Reshaping a minibinder against riboflavin synthase

The starting design is a 64-residue minibinder that sets three helices against riboflavin synthase, the enzyme that completes vitamin B2 synthesis. It lies along a helix near the target's C-terminus and reaches into the neighboring loops.

Target sequence: MFSGIVEGTGKALYSSGRLYVELPFEVKPGDSVAVNGACLTVVEFDGRRAVFDVGEETLRRTNLREAKVVNLERALKLGERLDGHIVTGHVDGTVRFLTVRRSGNTTWMAFEMPPERWGIAEKGSIALNGVSLTVAKVESNRFWIQVIPYTLENTNLGLLRPGERVNYEIDVLARYVKRIMEART

Starting binder sequence: DDDDEDAALALEFYAYYRNRELSEEERSELLSFLAAEDENGNPEAFIKFLRAFARKFGFKASSQ

Backbone model:
């Protein structure tokens, strides 16, 4: 599990079923790392670059094939504080970044509405490229987040261009609620 | 009717969760539950958790 509080970014390259990522921290083979919010297991690490195996399903659900700069977070350890929300590292799919609007010190970013519309609610949480964010506004075909300067500076969200695919994960709590509702109706 | 009560509890919890920041203790309880669950999530286990959570912390999303 992860918190959605990114520890840093790194350059990434996908080639032949493997993802090569420069890490800003130490890892060992077998460790779990969220790469743009996708939970991957370290195969090798040489002190600077980690190698991950990436399955076909993960490639299909995520932007990892084309990603150049990725957000990175190590798995939560026992007893660590949770500063974001629970991020499982099981990416649900991608949505396109649509537009940005700046108002004073606040940046608003709009994203395509995912199929799981029930998981997108004002004041609810969502992970975008592994970043824990609060949904600020919901429209029929898009949703908005408010992003502070720290997040723009320390994640790849500040690098997005309109039309880029962004990994999303629906809040696991919203998913539990949805499953309860479905089982009862 | 139990199904209606369970649905109401789940919706009330989600409204509570969305409308306020959870305390560190509330977050810890939630994290402990989620860490113990498998990848598919068991809705019956979550309902049992929510009943205990509501008894310990009390949640009413519409309360001032």

Binder residues A7, A10, L11, F13 and Y14 in helix 1, L30, F33 and L34 in helix 2, and P43, F46 and I47 in helix 3 cover the target helix from V172 to M181. Around them, binder Y17 hydrogen-bonds to target D171, binder E24 pairs with target R81, and binder D6 and E44 pair with target R184.

Every structure and outcome here is a computed prediction, not a laboratory measurement. Each round makes replacements in the parent sequence, meaning the best design so far, and is judged against it.

Round 1 tries L34→R, which, from what the model says, likely diminishes binding greatly. The leucine in helix 2 nestles among target I86, V172, L173 and Y176, whereas the arginine variant cannot be placed reliably. Burying a charge in so nonpolar a patch is the probable cost, and L34 stays.

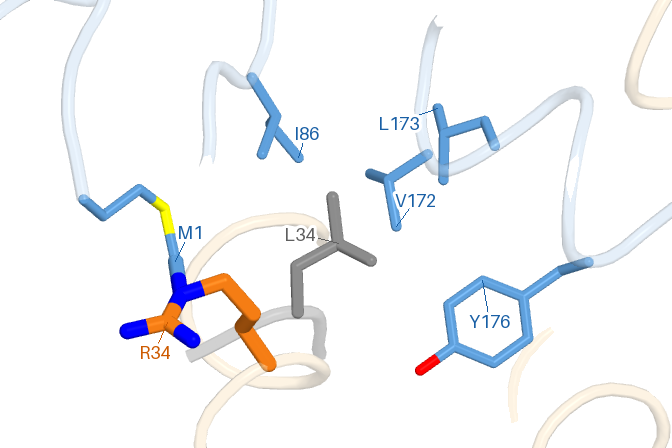
Binder L34→R is shown near target I86, V172, L173 and Y176, with the old side chain gray, the new one orange and target residues blue. Each close-up shows one of several predicted models, with close polar atoms joined by dashes; the text goes by what most predictions agree on, which may be fewer bonds.

Round 2 introduces E39→A, and the binder is predicted to become neither tighter nor weaker. This loop glutamate only grazes target H90, and alanine only grazes target Y176, so there seems little to lose or gain. The parent sequence is unchanged.

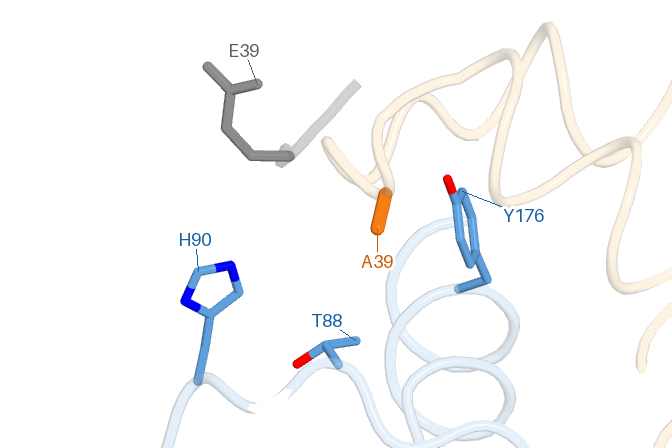
Binder E39→A is shown near target T88, H90 and Y176.

In round 3, the binder bearing D3→G/A10→K/R18→E/N42→D is expected to stick far worse than the parent sequence. Beforehand, binder A10 rests on target I180, and binder R18 bonds to the backbone of target E122. Afterward, no dependable arrangement emerges. Lysine may crowd the target helix, or the charge reversal may spoil that bond, but the causes cannot be separated. The set is dropped.

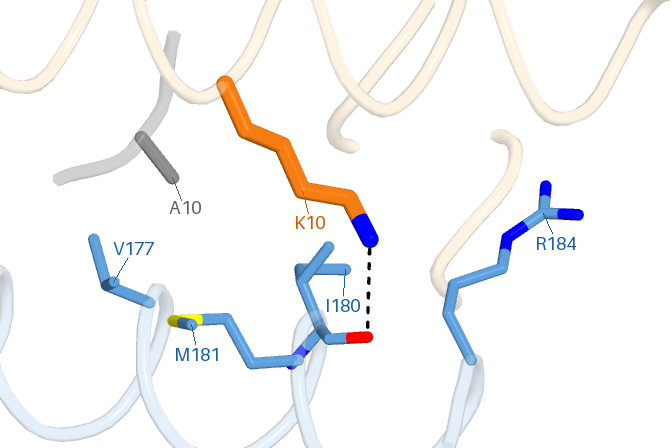
Binder A10→K is shown near target V177, I180, M181 and R184.

Think of round 4, E24→Q, as a predicted upgrade to binding. In helix 2, glutamate's salt bridge to target R81 gives way to a glutamine that lies against R81 and hydrogen-bonds to the backbone of target L82. Binder R27 also gains bonds to the backbone of target L82 and D83. An amide can donate a hydrogen bond where a carboxylate cannot, which may suit this loop. Q24 is carried forward.

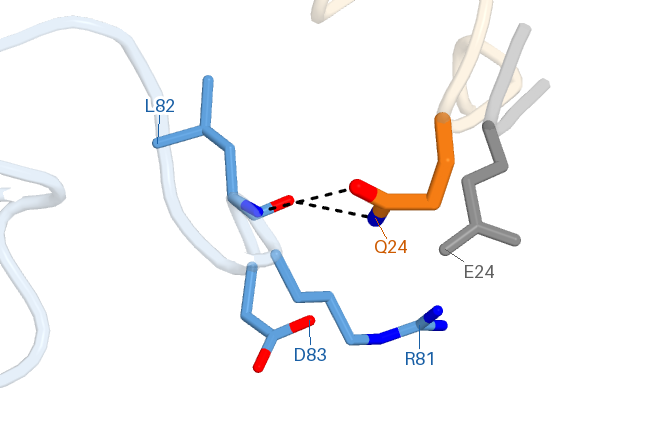
Binder E24→Q is shown beside target R81, L82 and D83.

With R27→K/I47→V in round 5, the modelled binder grips the target better. Lysine keeps arginine's packing and backbone bond at target L82 but loses the bond to target D83. In helix 3, valine meets target I180 just as isoleucine does. The contacts do not explain the gain, and both replacements enter the parent sequence together.

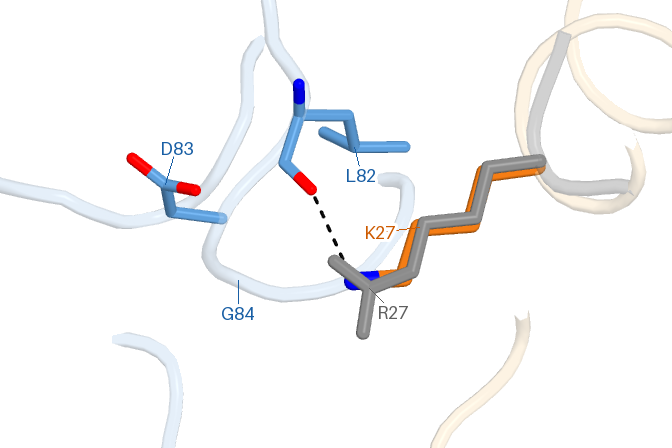
Binder R27→K is shown beside target L82, D83 and G84.

Round 6 tests D3→A/A7→I/Y17→F/E37→N, which the model says likely diminishes binding sharply. Phenylalanine still touches target L173 but lacks the hydroxyl that bonds to target D171. Asparagine loses glutamate's hydrogen bond to target Y176, and binder L11 comes away from target M181. The lost polar bonds are plausible causes, though neither is tested alone. The parent sequence stands.

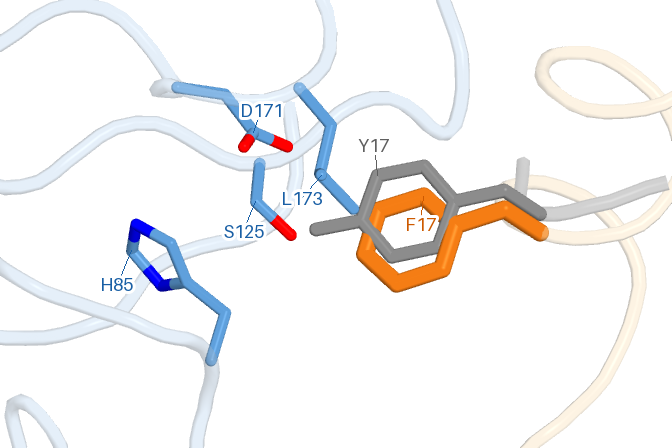
Binder Y17→F is shown with target H85, S125, D171 and L173.

Once round 7 introduces D6→E/N42→D/E44→D, the design becomes a tighter binder in the prediction. In the current parent sequence, D6 only brushes target I180 and E44 has no stable partner. Now E6 and D44 both form salt bridges with target R184, while binder D4 gives up its own. Binder position 42 remains marginal, and binder E39 gains a hydrogen bond to target H90. The acids may now be better placed around the arginine, and all three replacements are kept.

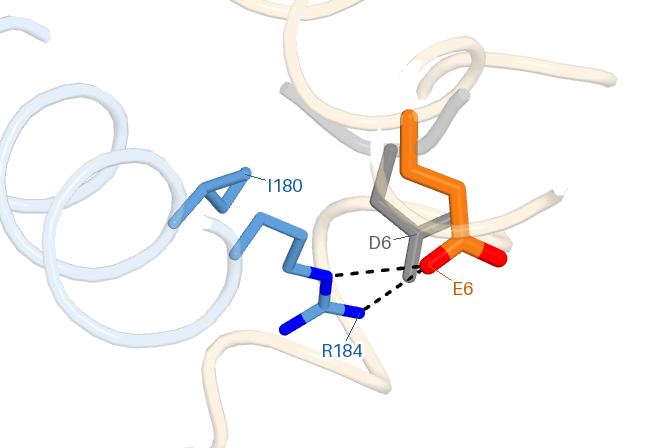
Binder D6→E is shown with target I180 and R184.

The round 8 binder, bearing L11→A/Q24→L/E39→K, is computed to stick much worse than the parent sequence. Alanine scarcely reaches target M181, which L11 covers. Leucine cannot make glutamine's bond to the backbone of target L82, and lysine loses glutamate's contacts with target H90 and R179. Any of these losses could contribute, and the set is discarded.

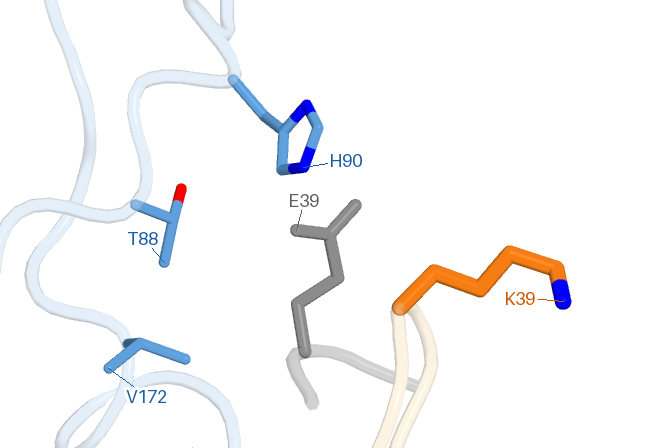
Binder E39→K is shown near target T88, H90 and V172.

Think of round 9, A7→I/L11→V/Y17→L/E39→A, as a large downgrade to predicted binding. Binder positions 7 and 11 both stop packing against target M181, leucine forfeits tyrosine's bond to target D171, and alanine loses the bond to target H90. The losses at target M181 and D171 echo round 6, suggesting that these sites matter. Nothing is carried forward.

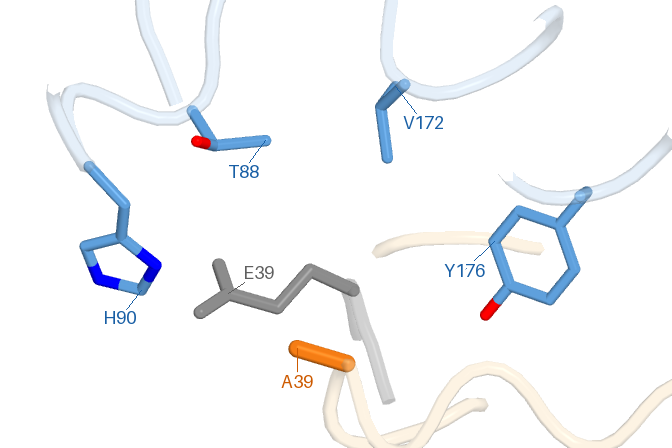
Binder E39→A is shown near target T88, H90, V172 and Y176.

With A35→I in round 10, the binder is expected to grip the target about the same. Both side chains at this helix 2 position merely skim target M1, so the extra bulk apparently finds little to hold. The parent sequence keeps its alanine.

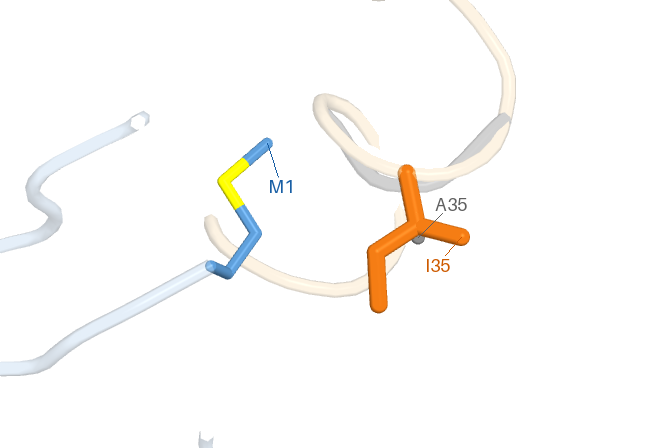
Binder A35→I is shown beside target M1.

Round 11 makes R18→K/N19→L/K27→R/L31→Y, which, according to the model, likely weakens binding a great deal. Lysine trades arginine's bond to the backbone of target E122 for one to target S125, and leucine loses asparagine's bond to target K123. Arginine at binder position 27 holds the backbone of target L82 but not G84. Tyrosine adds packing against target L76 and L82, which seemingly fails to offset the other changes. The set is rejected.

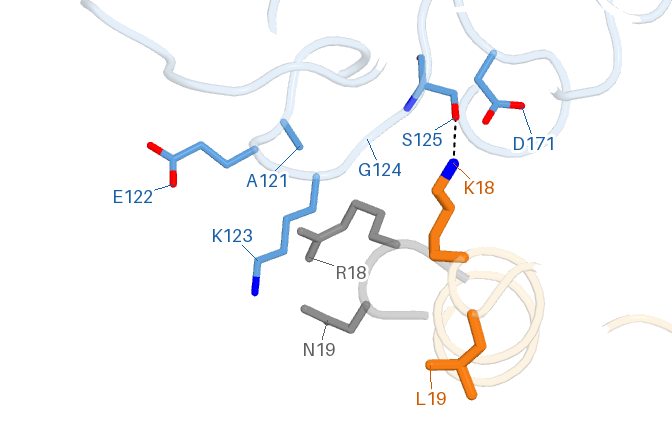
Binder R18→K/N19→L is shown with target A121 through S125 and D171.

Once F13→M/L34→A/E37→I/D38→Y is introduced in round 12, the design becomes a far weaker binder in the model. In the parent sequence, F13 lies against target L173, and L34 against target I86, V172 and Y176. The variant has no trustworthy placement. Alanine may leave a hollow where leucine sits, consistent with the sensitivity seen in round 1, but the other replacements could share the blame. None is retained.

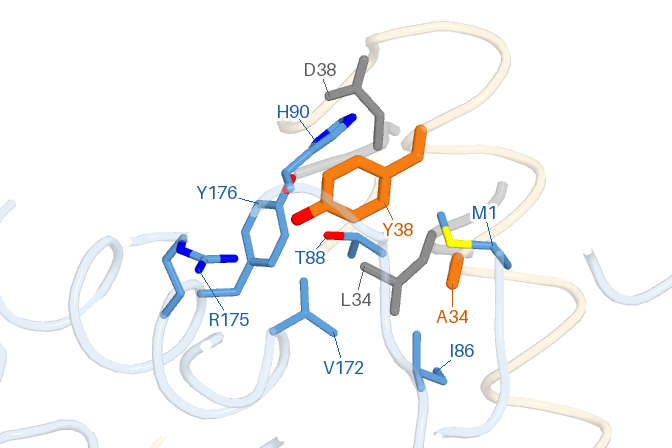
Binder L34→A/D38→Y is shown near target I86, H90, V172 and Y176.

In round 13, the binder bearing F46→W is predicted to stick far worse than the parent sequence. Either ring in helix 3 touches target L173, Y176 and I180, but with tryptophan, binder F33 loses contact with target Y176. The larger ring may disturb its neighbors, although the contacts hardly explain so large a drop. F46 stays.

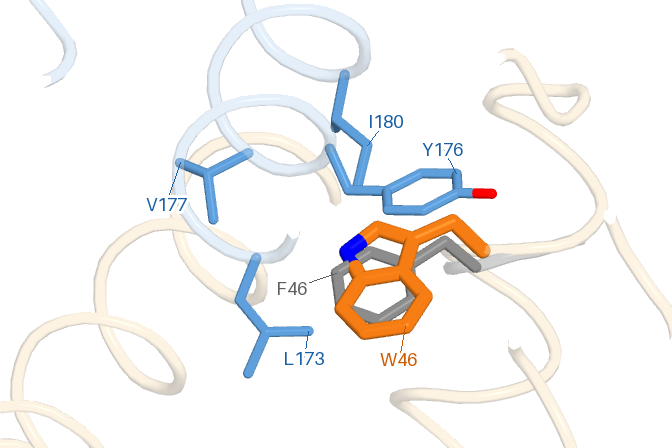
Binder F46→W is shown against target L173, Y176, V177 and I180.

Think of round 14, S28→Q/A35→I/E39→A/N40→S, as an upgrade to computed binding. Glutamine hydrogen-bonds to the backbone of target E80, where the shorter serine has no lasting contact. Alanine surrenders the bonds to target H90 and R179, while the backbone of binder S40 bonds to target Y176 and that of binder D38 lets go. Isoleucine still only skims target M1. Since A35→I is neutral alone, as is E39→A in the starting design, Q28 and S40 are the likelier contributors, though neither is isolated. All four join the parent sequence.

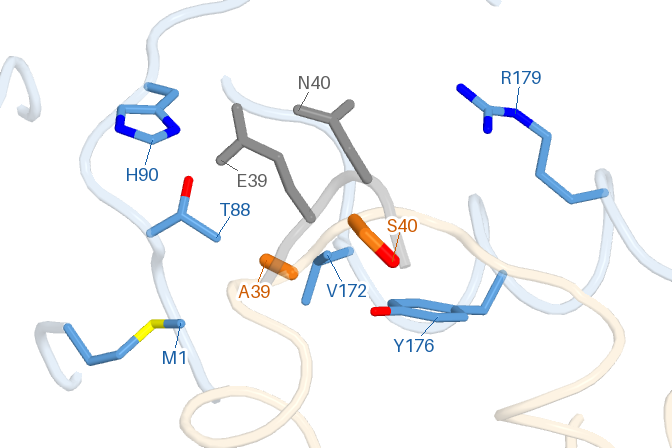
Binder E39→A/N40→S is shown near target T88, H90, Y176 and R179.

With A7→L/L30→Y/F33→I/V47→E in round 15, the modelled binder grips the target much worse. The original residues meet target M181, L173, Y176 and I180, respectively, and the variant cannot be positioned with confidence. Reshaping this close packing while putting a charge beside target I180 probably asks too much of a nonpolar surface. The parent sequence stands.

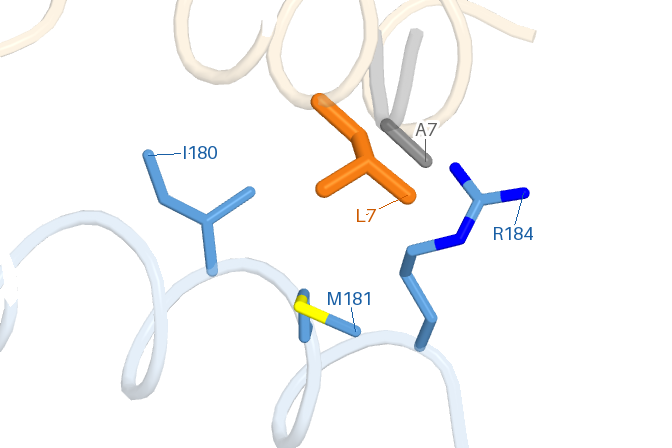
Binder A7→L is shown near target I180, M181 and R184.

Round 16 tries A7→I/D38→N, which, from what the model says, likely has no effect on binding. Isoleucine keeps alanine's contact with target M181 and adds target R184, while binder loop position 38 has no steady partner either way. This tolerance suggests that A7→I alone does not account for rounds 6 and 9. The pair is not adopted.

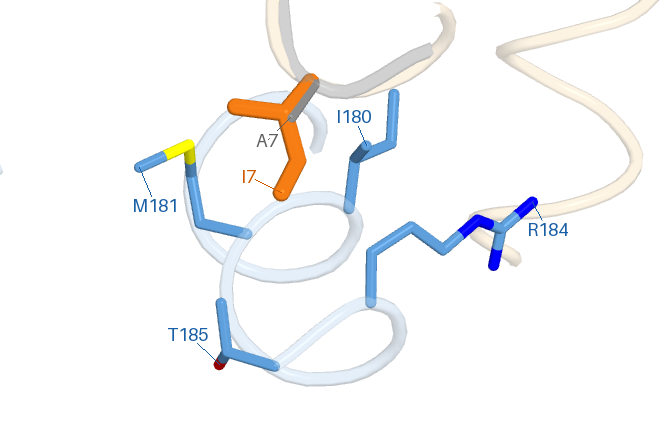
Binder A7→I is shown near target I180, M181, R184 and T185.

The best design overall comes from round 14 and carries D6→E/E24→Q/R27→K/S28→Q/A35→I/E39→A/N40→S/N42→D/E44→D/I47→V. It is predicted to bind far better than the starting design, and its interface is modelled with confidence.

Final binder sequence: DDDDEEAALALEFYAYYRNRELSQEEKQELLSFLIAEDASGDPDAFVKFLRAFARKFGFKASSQ

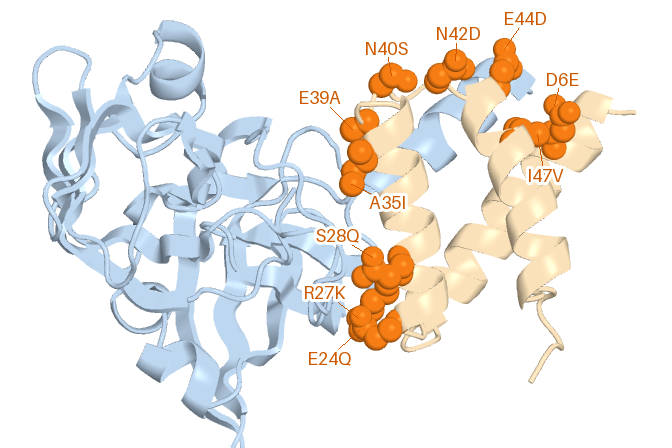
The final complex is shown with the target pale blue, the binder pale orange and the side chains that differ from the start as orange spheres.

Against this target, the predictions favor a closely fitted nonpolar cover for the helix from V172 to M181. Binder L11, F13, Y14, L30, F33, L34 and F46 supply much of it, helped by the small A10 and V47 at target I180. The most direct evidence supports leucine over arginine at binder position 34 and phenylalanine over tryptophan at 46.

Around that core, the predictions favor polar side chains with specific partners. These are binder Y17 for target D171, binder R18 and N19 for target E122 and K123, binder Q24, K27 and Q28 as donors to the target backbone from E80 to G84, and binder E6 and D44 as acids for target R184. Apart from Q24, these preferences are inferred from grouped replacements. Binder positions 7, 35, 38 and 39 tolerate some variation. The changes to avoid, by these predictions, are burying a charge in the core, markedly enlarging or shrinking its side chains, and trading the surrounding hydrogen-bond donors for nonpolar groups.